A helical minibinder against a proteasome beta subunit

The starting design was an 88-residue helical minibinder set against proteasome subunit beta from Stackebrandtia nassauensis. All structures and binding effects described here were computed rather than measured, and they may be mistaken.

Target sequence: TTIVALRCNEGVVMAGDRRATQGNMISLRDIQKVFPADAYSLIGIAGTAGLGVEMIRLFQAELEHFEKLEGNALSLHGKANKLANMIRGNLGIAMQGLAVLPLFAGFDTDAPDAASAGRIFSYDVVGGIYEEREYDAIGSGSIFAKSALKKRFQSEVDATEATRLAIEALYDAADDDSATGGPDLTRKLFPTVFTATADGAKRVPDAEIEAVSRAVVAARLENPGG

Starting binder sequence: SSPKLEKLFPKFIREQIKVLEKMPQKAARQLVKIMKKALKEGKTMAETLEDLKEYAKKNKDDPDFLKVVATKNEVLNVFLLSIMKMAN

The binder's first helix laid Leu5, Leu8, Phe9 and Phe12 over a helical target patch around Leu91 and Met95, helped by Met45 from its third helix. Its fourth helix met target Ile143 and Phe144. Its fifth ran past target Gly47, Ala99 and Leu101 to a polar site, where binder Lys85 formed salt bridges with Glu132 and Asp136, hydrogen-bonded to Ser122 and rested against Tyr130.

Step 1 changed valine 75 to threonine, leucine 81 to isoleucine and lysine 85 to glutamine, all in the fifth helix. The predicted effect was strongly negative, and the binder could no longer be placed reliably. Val75 had lain against target Gly97 and Ala99, and Leu81 against target Gly139. Neutral glutamine cannot reproduce the salt bridges of Lys85, a plausible cause that this combination did not isolate.

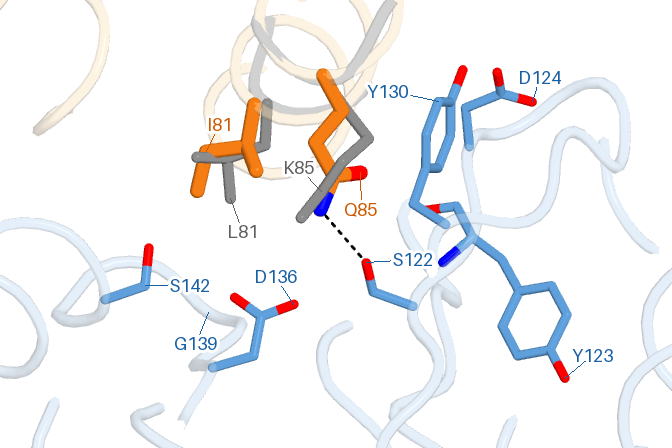
Lysine 85 to glutamine and leucine 81 to isoleucine near target Ser122, Asp136 and Gly139, with old side chains gray, new ones orange and target residues blue. Only one of the repeated predictions is pictured each time, with dashes for its possible hydrogen bonds; the description keeps to bonds found in a majority of the models.

Step 2 changed glutamate 74 to proline, and the predicted effect was positive. Both residues touched target Gly47, so the contacts did not explain the gain. Proline often suits the beginning of a helix and may have steadied the fifth. This variant replaced the start as the working design.

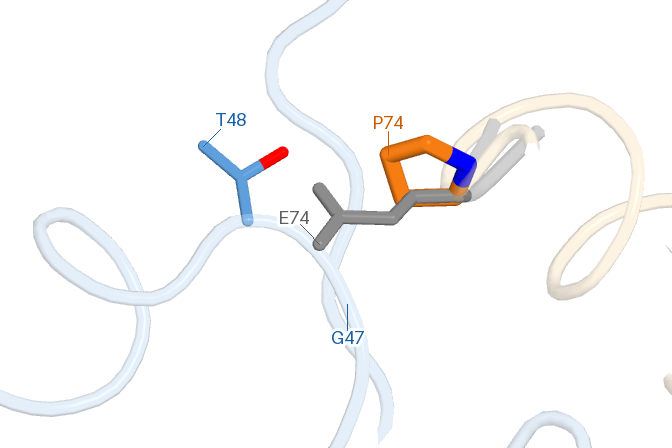
Glutamate 74 to proline beside target Gly47 and Thr48.

Step 3 combined phenylalanine 9 to methionine, leucine 66 to asparagine, valine 75 to isoleucine and leucine 81 to arginine. Its predicted effect was sharply negative, leaving no dependable binding arrangement, and it was discarded. Leu66 had covered target Ile143, while Leu81 had grazed target Gly139, Ser142 and Ile143. Polar and charged replacements may have suited that surface poorly, although the other mutations could have contributed.

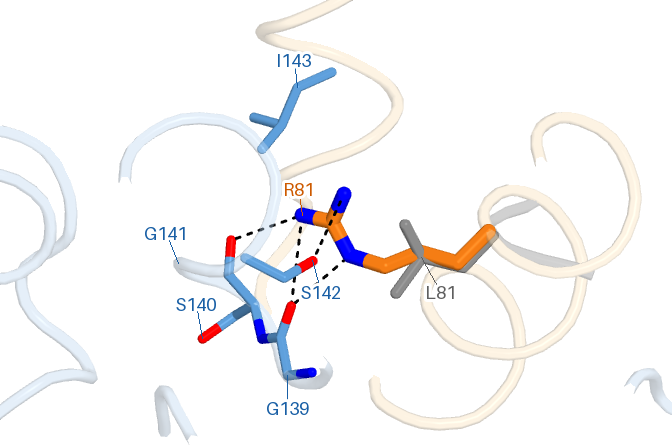
Leucine 81 to arginine near target Gly139, Ser142 and Ile143.

Step 4 changed leucine 8 to glutamate, leucine 66 to tyrosine, alanine 70 to isoleucine and valine 78 to methionine, with a negative predicted effect. Glu8 lost leucine's hold on target Met95, while the three enlarged residues kept their partners. Binder Leu81 gained contact with Ile143, but binder Pro74, Thr-free position 75 and Met86 lost Gly47, Ala99 and Val126, respectively. Added bulk may have shifted the fifth helix. The working design stood.

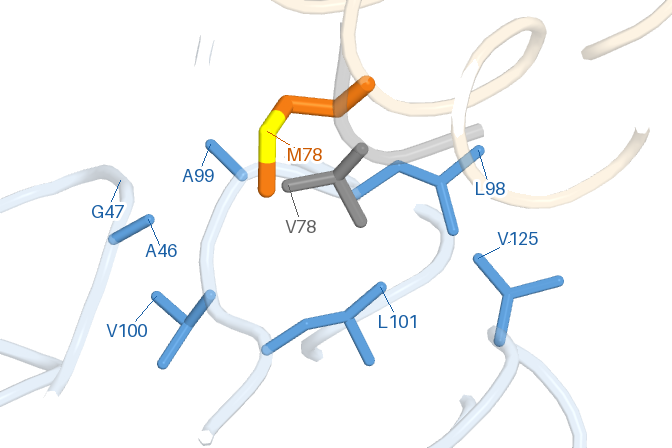
Valine 78 to methionine beside target Ala99 and Leu101.

In step 5, phenylalanine 12 to leucine and serine 82 to lysine had a large negative predicted effect and were dropped. No trustworthy complex emerged. Phe12 had leaned on target Met95, and Ser82 had nestled against target Asp124 and Val125, hydrogen-bonding to the latter's backbone. That close fit probably left little room for lysine, despite the nearby acid.

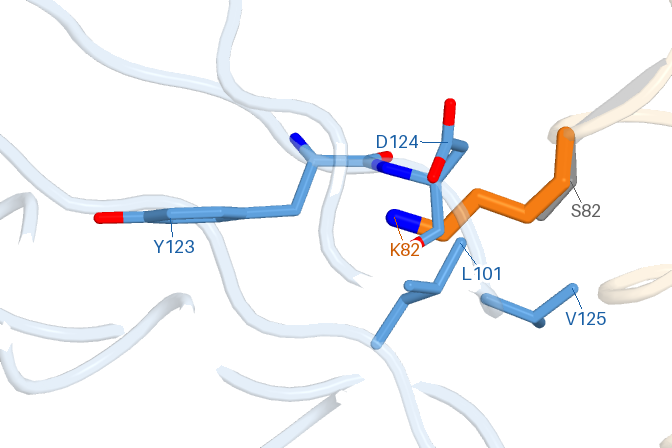
Serine 82 to lysine near target Asp124 and Val125, overlaid on the earlier design's pose.

Step 6 paired phenylalanine 12 to isoleucine with asparagine 77 to serine. The predicted effect was strongly negative, the binder's position became uncertain, and neither mutation was kept. Phe12 had contacted target Met95, and Asn77, in the fifth helix, target Ser140. Shortening both side chains may have loosened two separate parts of the interface.

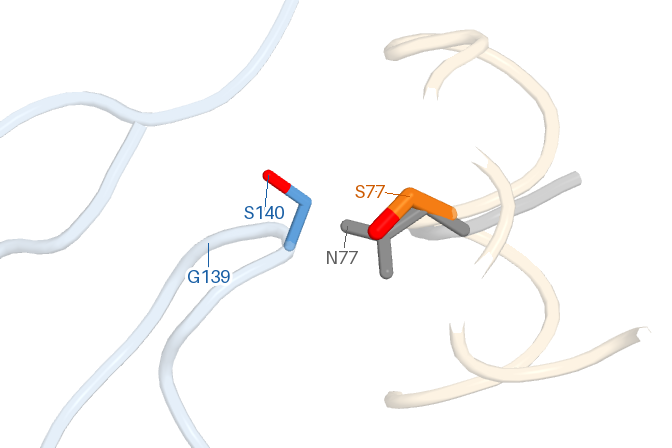
Asparagine 77 to serine beside target Gly139 and Ser140.

Step 7 changed asparagine 77 to leucine and lysine 85 to methionine. This pair was also rejected, its predicted effect heavily negative and its placement unresolved. Methionine resembles lysine's hydrocarbon stem but lacks the charged tip that had engaged target Glu132 and Asp136. Leucine may also have been a poor neighbor for the target's polar Ser140.

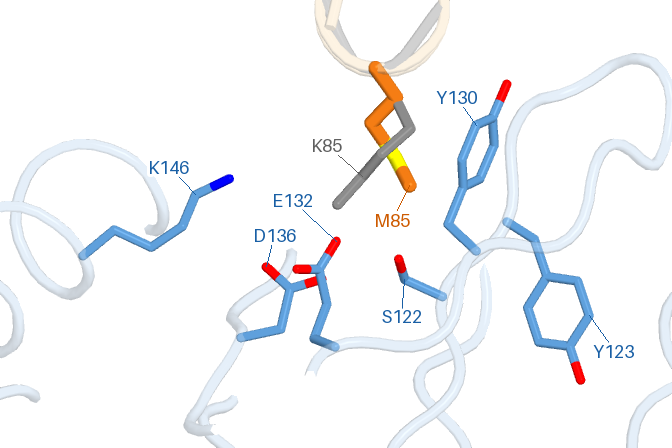
Lysine 85 to methionine among target Tyr130, Glu132 and Asp136, superimposed on the earlier pose.

Step 8 changed phenylalanine 12 to tryptophan and threonine 71 to alanine. A strongly negative predicted effect left the working design unchanged. Phe12 had rested on target Met95, whereas Thr71, in the loop before the fifth helix, had only brushed target Ser140. With no reliable model of the new complex, the contacts could not apportion the damage.

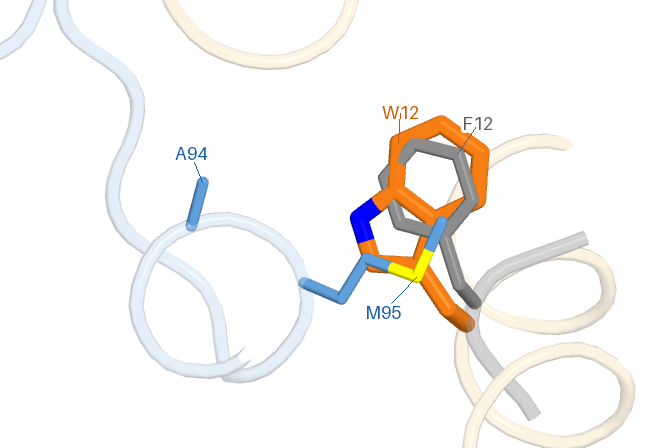
Phenylalanine 12 to tryptophan near target Ala94 and Met95.

Step 9 made the mutation of phenylalanine 12 to tryptophan alone. The predicted effect was negative, and it was not retained. Tryptophan still reached target Met95, but binder Val75 lost target Ala99, suggesting that the larger ring disturbed the binder's seating. The milder outcome implied that alanine 71 had added harm in step 8, at least alongside tryptophan.

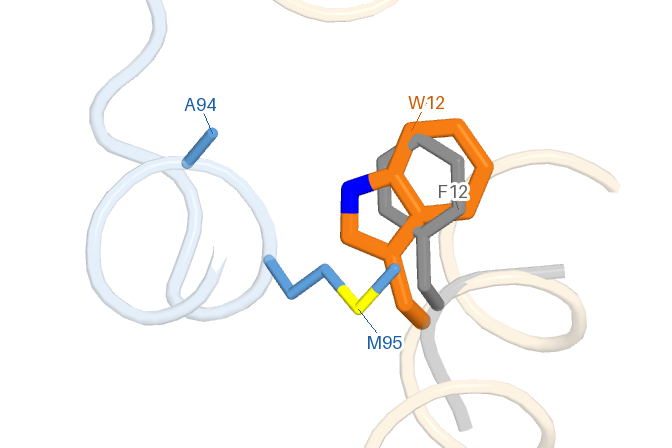
Phenylalanine 12 to tryptophan, with target Ala94 and Met95 alongside.

For step 10, valine 78 to alanine, the predicted effect was negative. Valine had spanned target Ala99 and Leu101 from the fifth helix, while alanine reached only Leu101. Removing two methyl groups probably left this nonpolar site underfilled, and valine stayed.

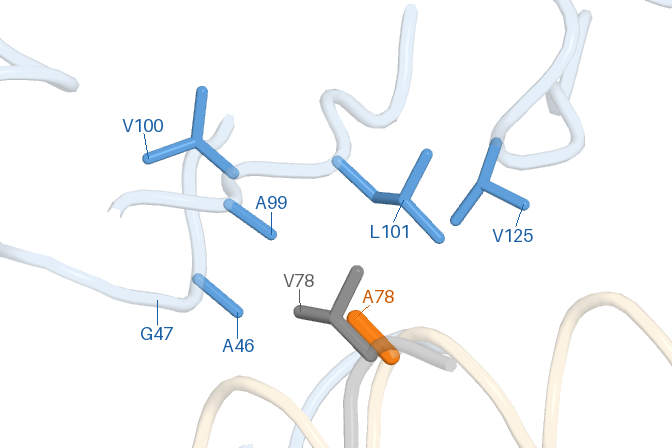
Valine 78 to alanine facing target Ala99, Val100 and Leu101.

Step 11 changed leucine 5 to glutamate and valine 75 to threonine. The predicted effect was positive, and both entered the working design. Glu5 kept the contact with target Leu91 and added a salt bridge to target Arg88. Thr75, shaped like valine but bearing a hydroxyl, stayed against target Gly97 and Ala99 and gained a hydrogen bond to the Gly97 backbone. Binder Met45 also reached Leu91. Either mutation could have supplied the benefit, and threonine now seemed a less likely culprit in step 1.

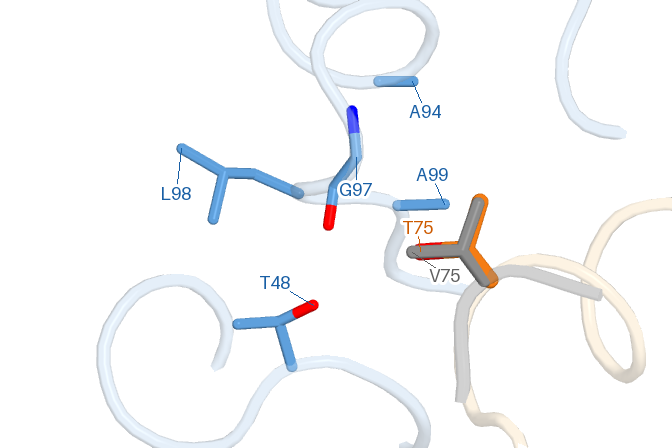
Valine 75 to threonine beside target Gly97 and Ala99.

Step 12 brought together methionine 45 to tryptophan, threonine 71 to glutamine and lysine 85 to tyrosine. Their predicted effect was severely negative, with no credible placement, and all were set aside. Tryptophan may have crowded target Leu91 and Met95 where flexible methionine had fitted, and tyrosine could not replace lysine's charge. The role of glutamine, at a position that had skimmed target Ser140, remained unclear.

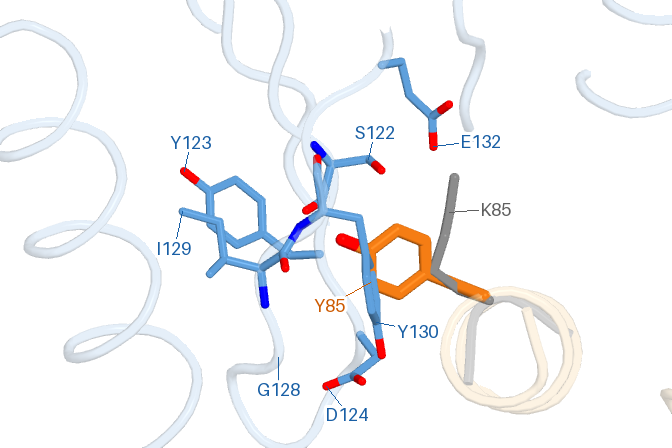
Lysine 85 to tyrosine near target Ser122, Tyr130 and Glu132, laid over the earlier pose.

Step 13 changed lysine 4 to glutamate, phenylalanine 9 to methionine, arginine 14 to glutamate and isoleucine 34 to valine. All were carried forward on a positive predicted effect. Met9 touched target Met95 as phenylalanine had, and the other positions, in the first two helices, made no lasting target contact before or after. The contacts thus offered no explanation, though a more negative overall charge might have helped.

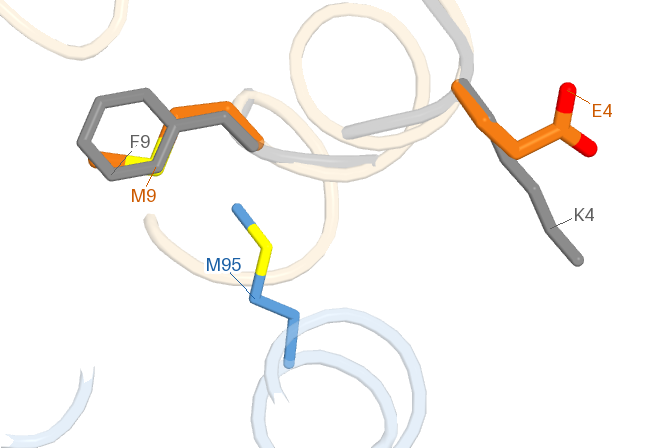
Phenylalanine 9 to methionine and lysine 4 to glutamate, shown with target Met95.

In step 14, valine 69 to proline, proline 74 to lysine and valine 78 to isoleucine gave a strongly negative predicted effect. The variant found no well-defined position and was dropped. Val69 had only lightly met target Ile143, but proline there could have distorted the fourth helix. Lysine removed the favorable proline beside target Gly47, and isoleucine added bulk against target Ala99, Val100 and Leu101.

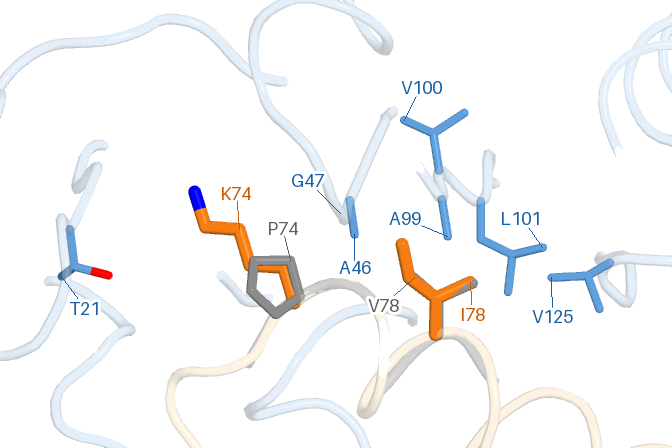
Valine 78 to isoleucine and proline 74 to lysine near target Gly47, Ala99 and Leu101, overlaid on the earlier pose.

Step 15 changed glutamate 5 to arginine, valine 78 to alanine and leucine 81 to alanine. The predicted effect was negative by a wide margin, so the working design remained. Arg5 still touched target Leu91 but replaced the salt bridge to target Arg88 with a like charge. Ala78 retained only target Leu101, Ala81 lost target Gly139, and binder Met86 parted from Val126. These losses probably compounded the cost seen with alanine 78 alone.

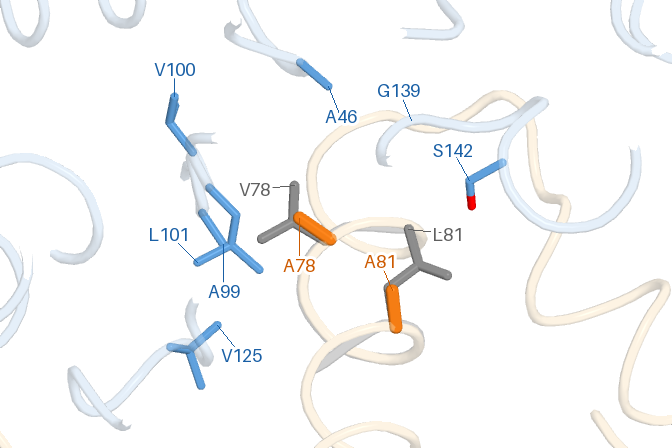
Valine 78 to alanine and leucine 81 to alanine opposite target Ala99, Leu101 and Gly139.

Step 16 combined methionine 9 to isoleucine, valine 69 to alanine and lysine 85 to phenylalanine. The predicted effect was strongly negative, no binding mode could be trusted, and none was kept. Met9 had contacted target Met95 and Val69 had grazed target Ile143, but the likelier loss was lysine's polar network, which phenylalanine cannot form.

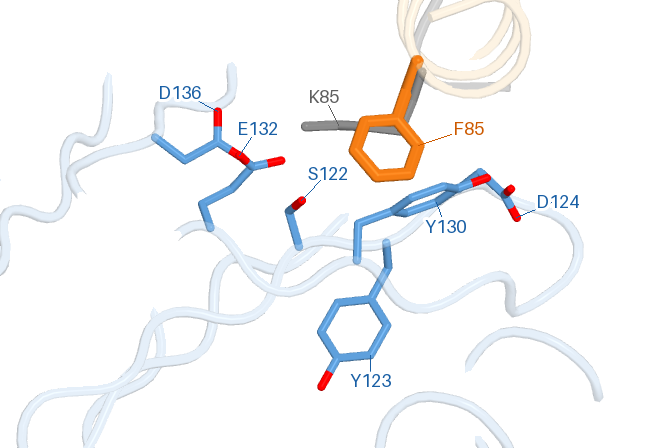
Lysine 85 to phenylalanine among target Ser122, Tyr130, Glu132 and Asp136, superimposed on the earlier pose.

Step 17 changed glutamine 30 to glutamate, asparagine 73 to aspartate and phenylalanine 79 to leucine. The predicted effect was positive, and they were adopted. These positions, in the second helix, a loop and the fifth helix, had no persistent target contact in either form. Binder Val78 gained Val125, while binder Lys72 lost a hydrogen bond to target Asn24 and binder Asn77 lost its contact and backbone hydrogen bond with Ser140. This mixed exchange did not clearly explain the gain.

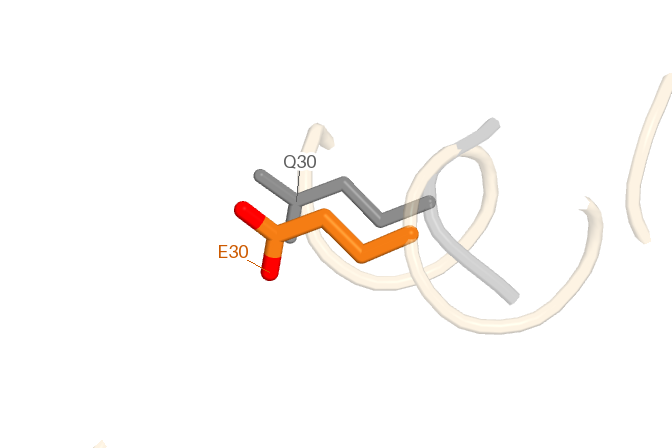
Glutamine 30 to glutamate, with no target residue near enough to be drawn.

That working design was the best overall, predicted to be far better than the start, with a confidently modelled interface. It carried Glu4, Glu5, Met9, Glu14, Glu30, Val34, Asp73, Pro74, Thr75 and Leu79.

Final binder sequence: SSPEEEKLMPKFIEEQIKVLEKMPQKAARELVKVMKKALKEGKTMAETLEDLKEYAKKNKDDPDFLKVVATKDPTLNVLLLSIMKMAN

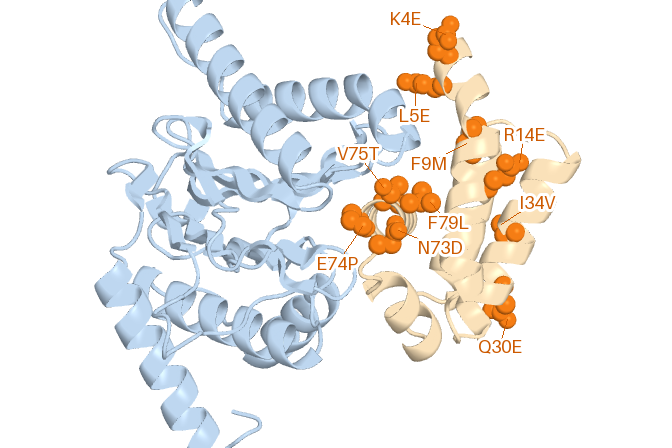
The final complex, with the target pale blue, the binder pale orange and side chains that differ from the start as orange spheres.

The predictions favored nonpolar side chains at binder positions 8, 9, 12 and 45 around target Met95, with phenylalanine preferred to tryptophan at 12. Binder Ala70 covered target Ile143 and Phe144, and binder Lys72 hydrogen-bonded to Ser178. Along the fifth helix, the favored pattern was proline at 74, valine at 78, and small hydroxyl residues at 75 and 82 to bond with the target backbone. Lysine at 85 appeared central, since every variant lacking it fared far worse, though each carried other mutations.

Added acidic residues accompanied several gains but were never tested alone, and the salt bridge from binder Glu5 to target Arg88 was absent from the final model. The predictions argued against shrinking position 78 and, less directly, against enlarging it, placing charge at 8, 81 or 82, or removing the positive charge facing target Glu132 and Asp136.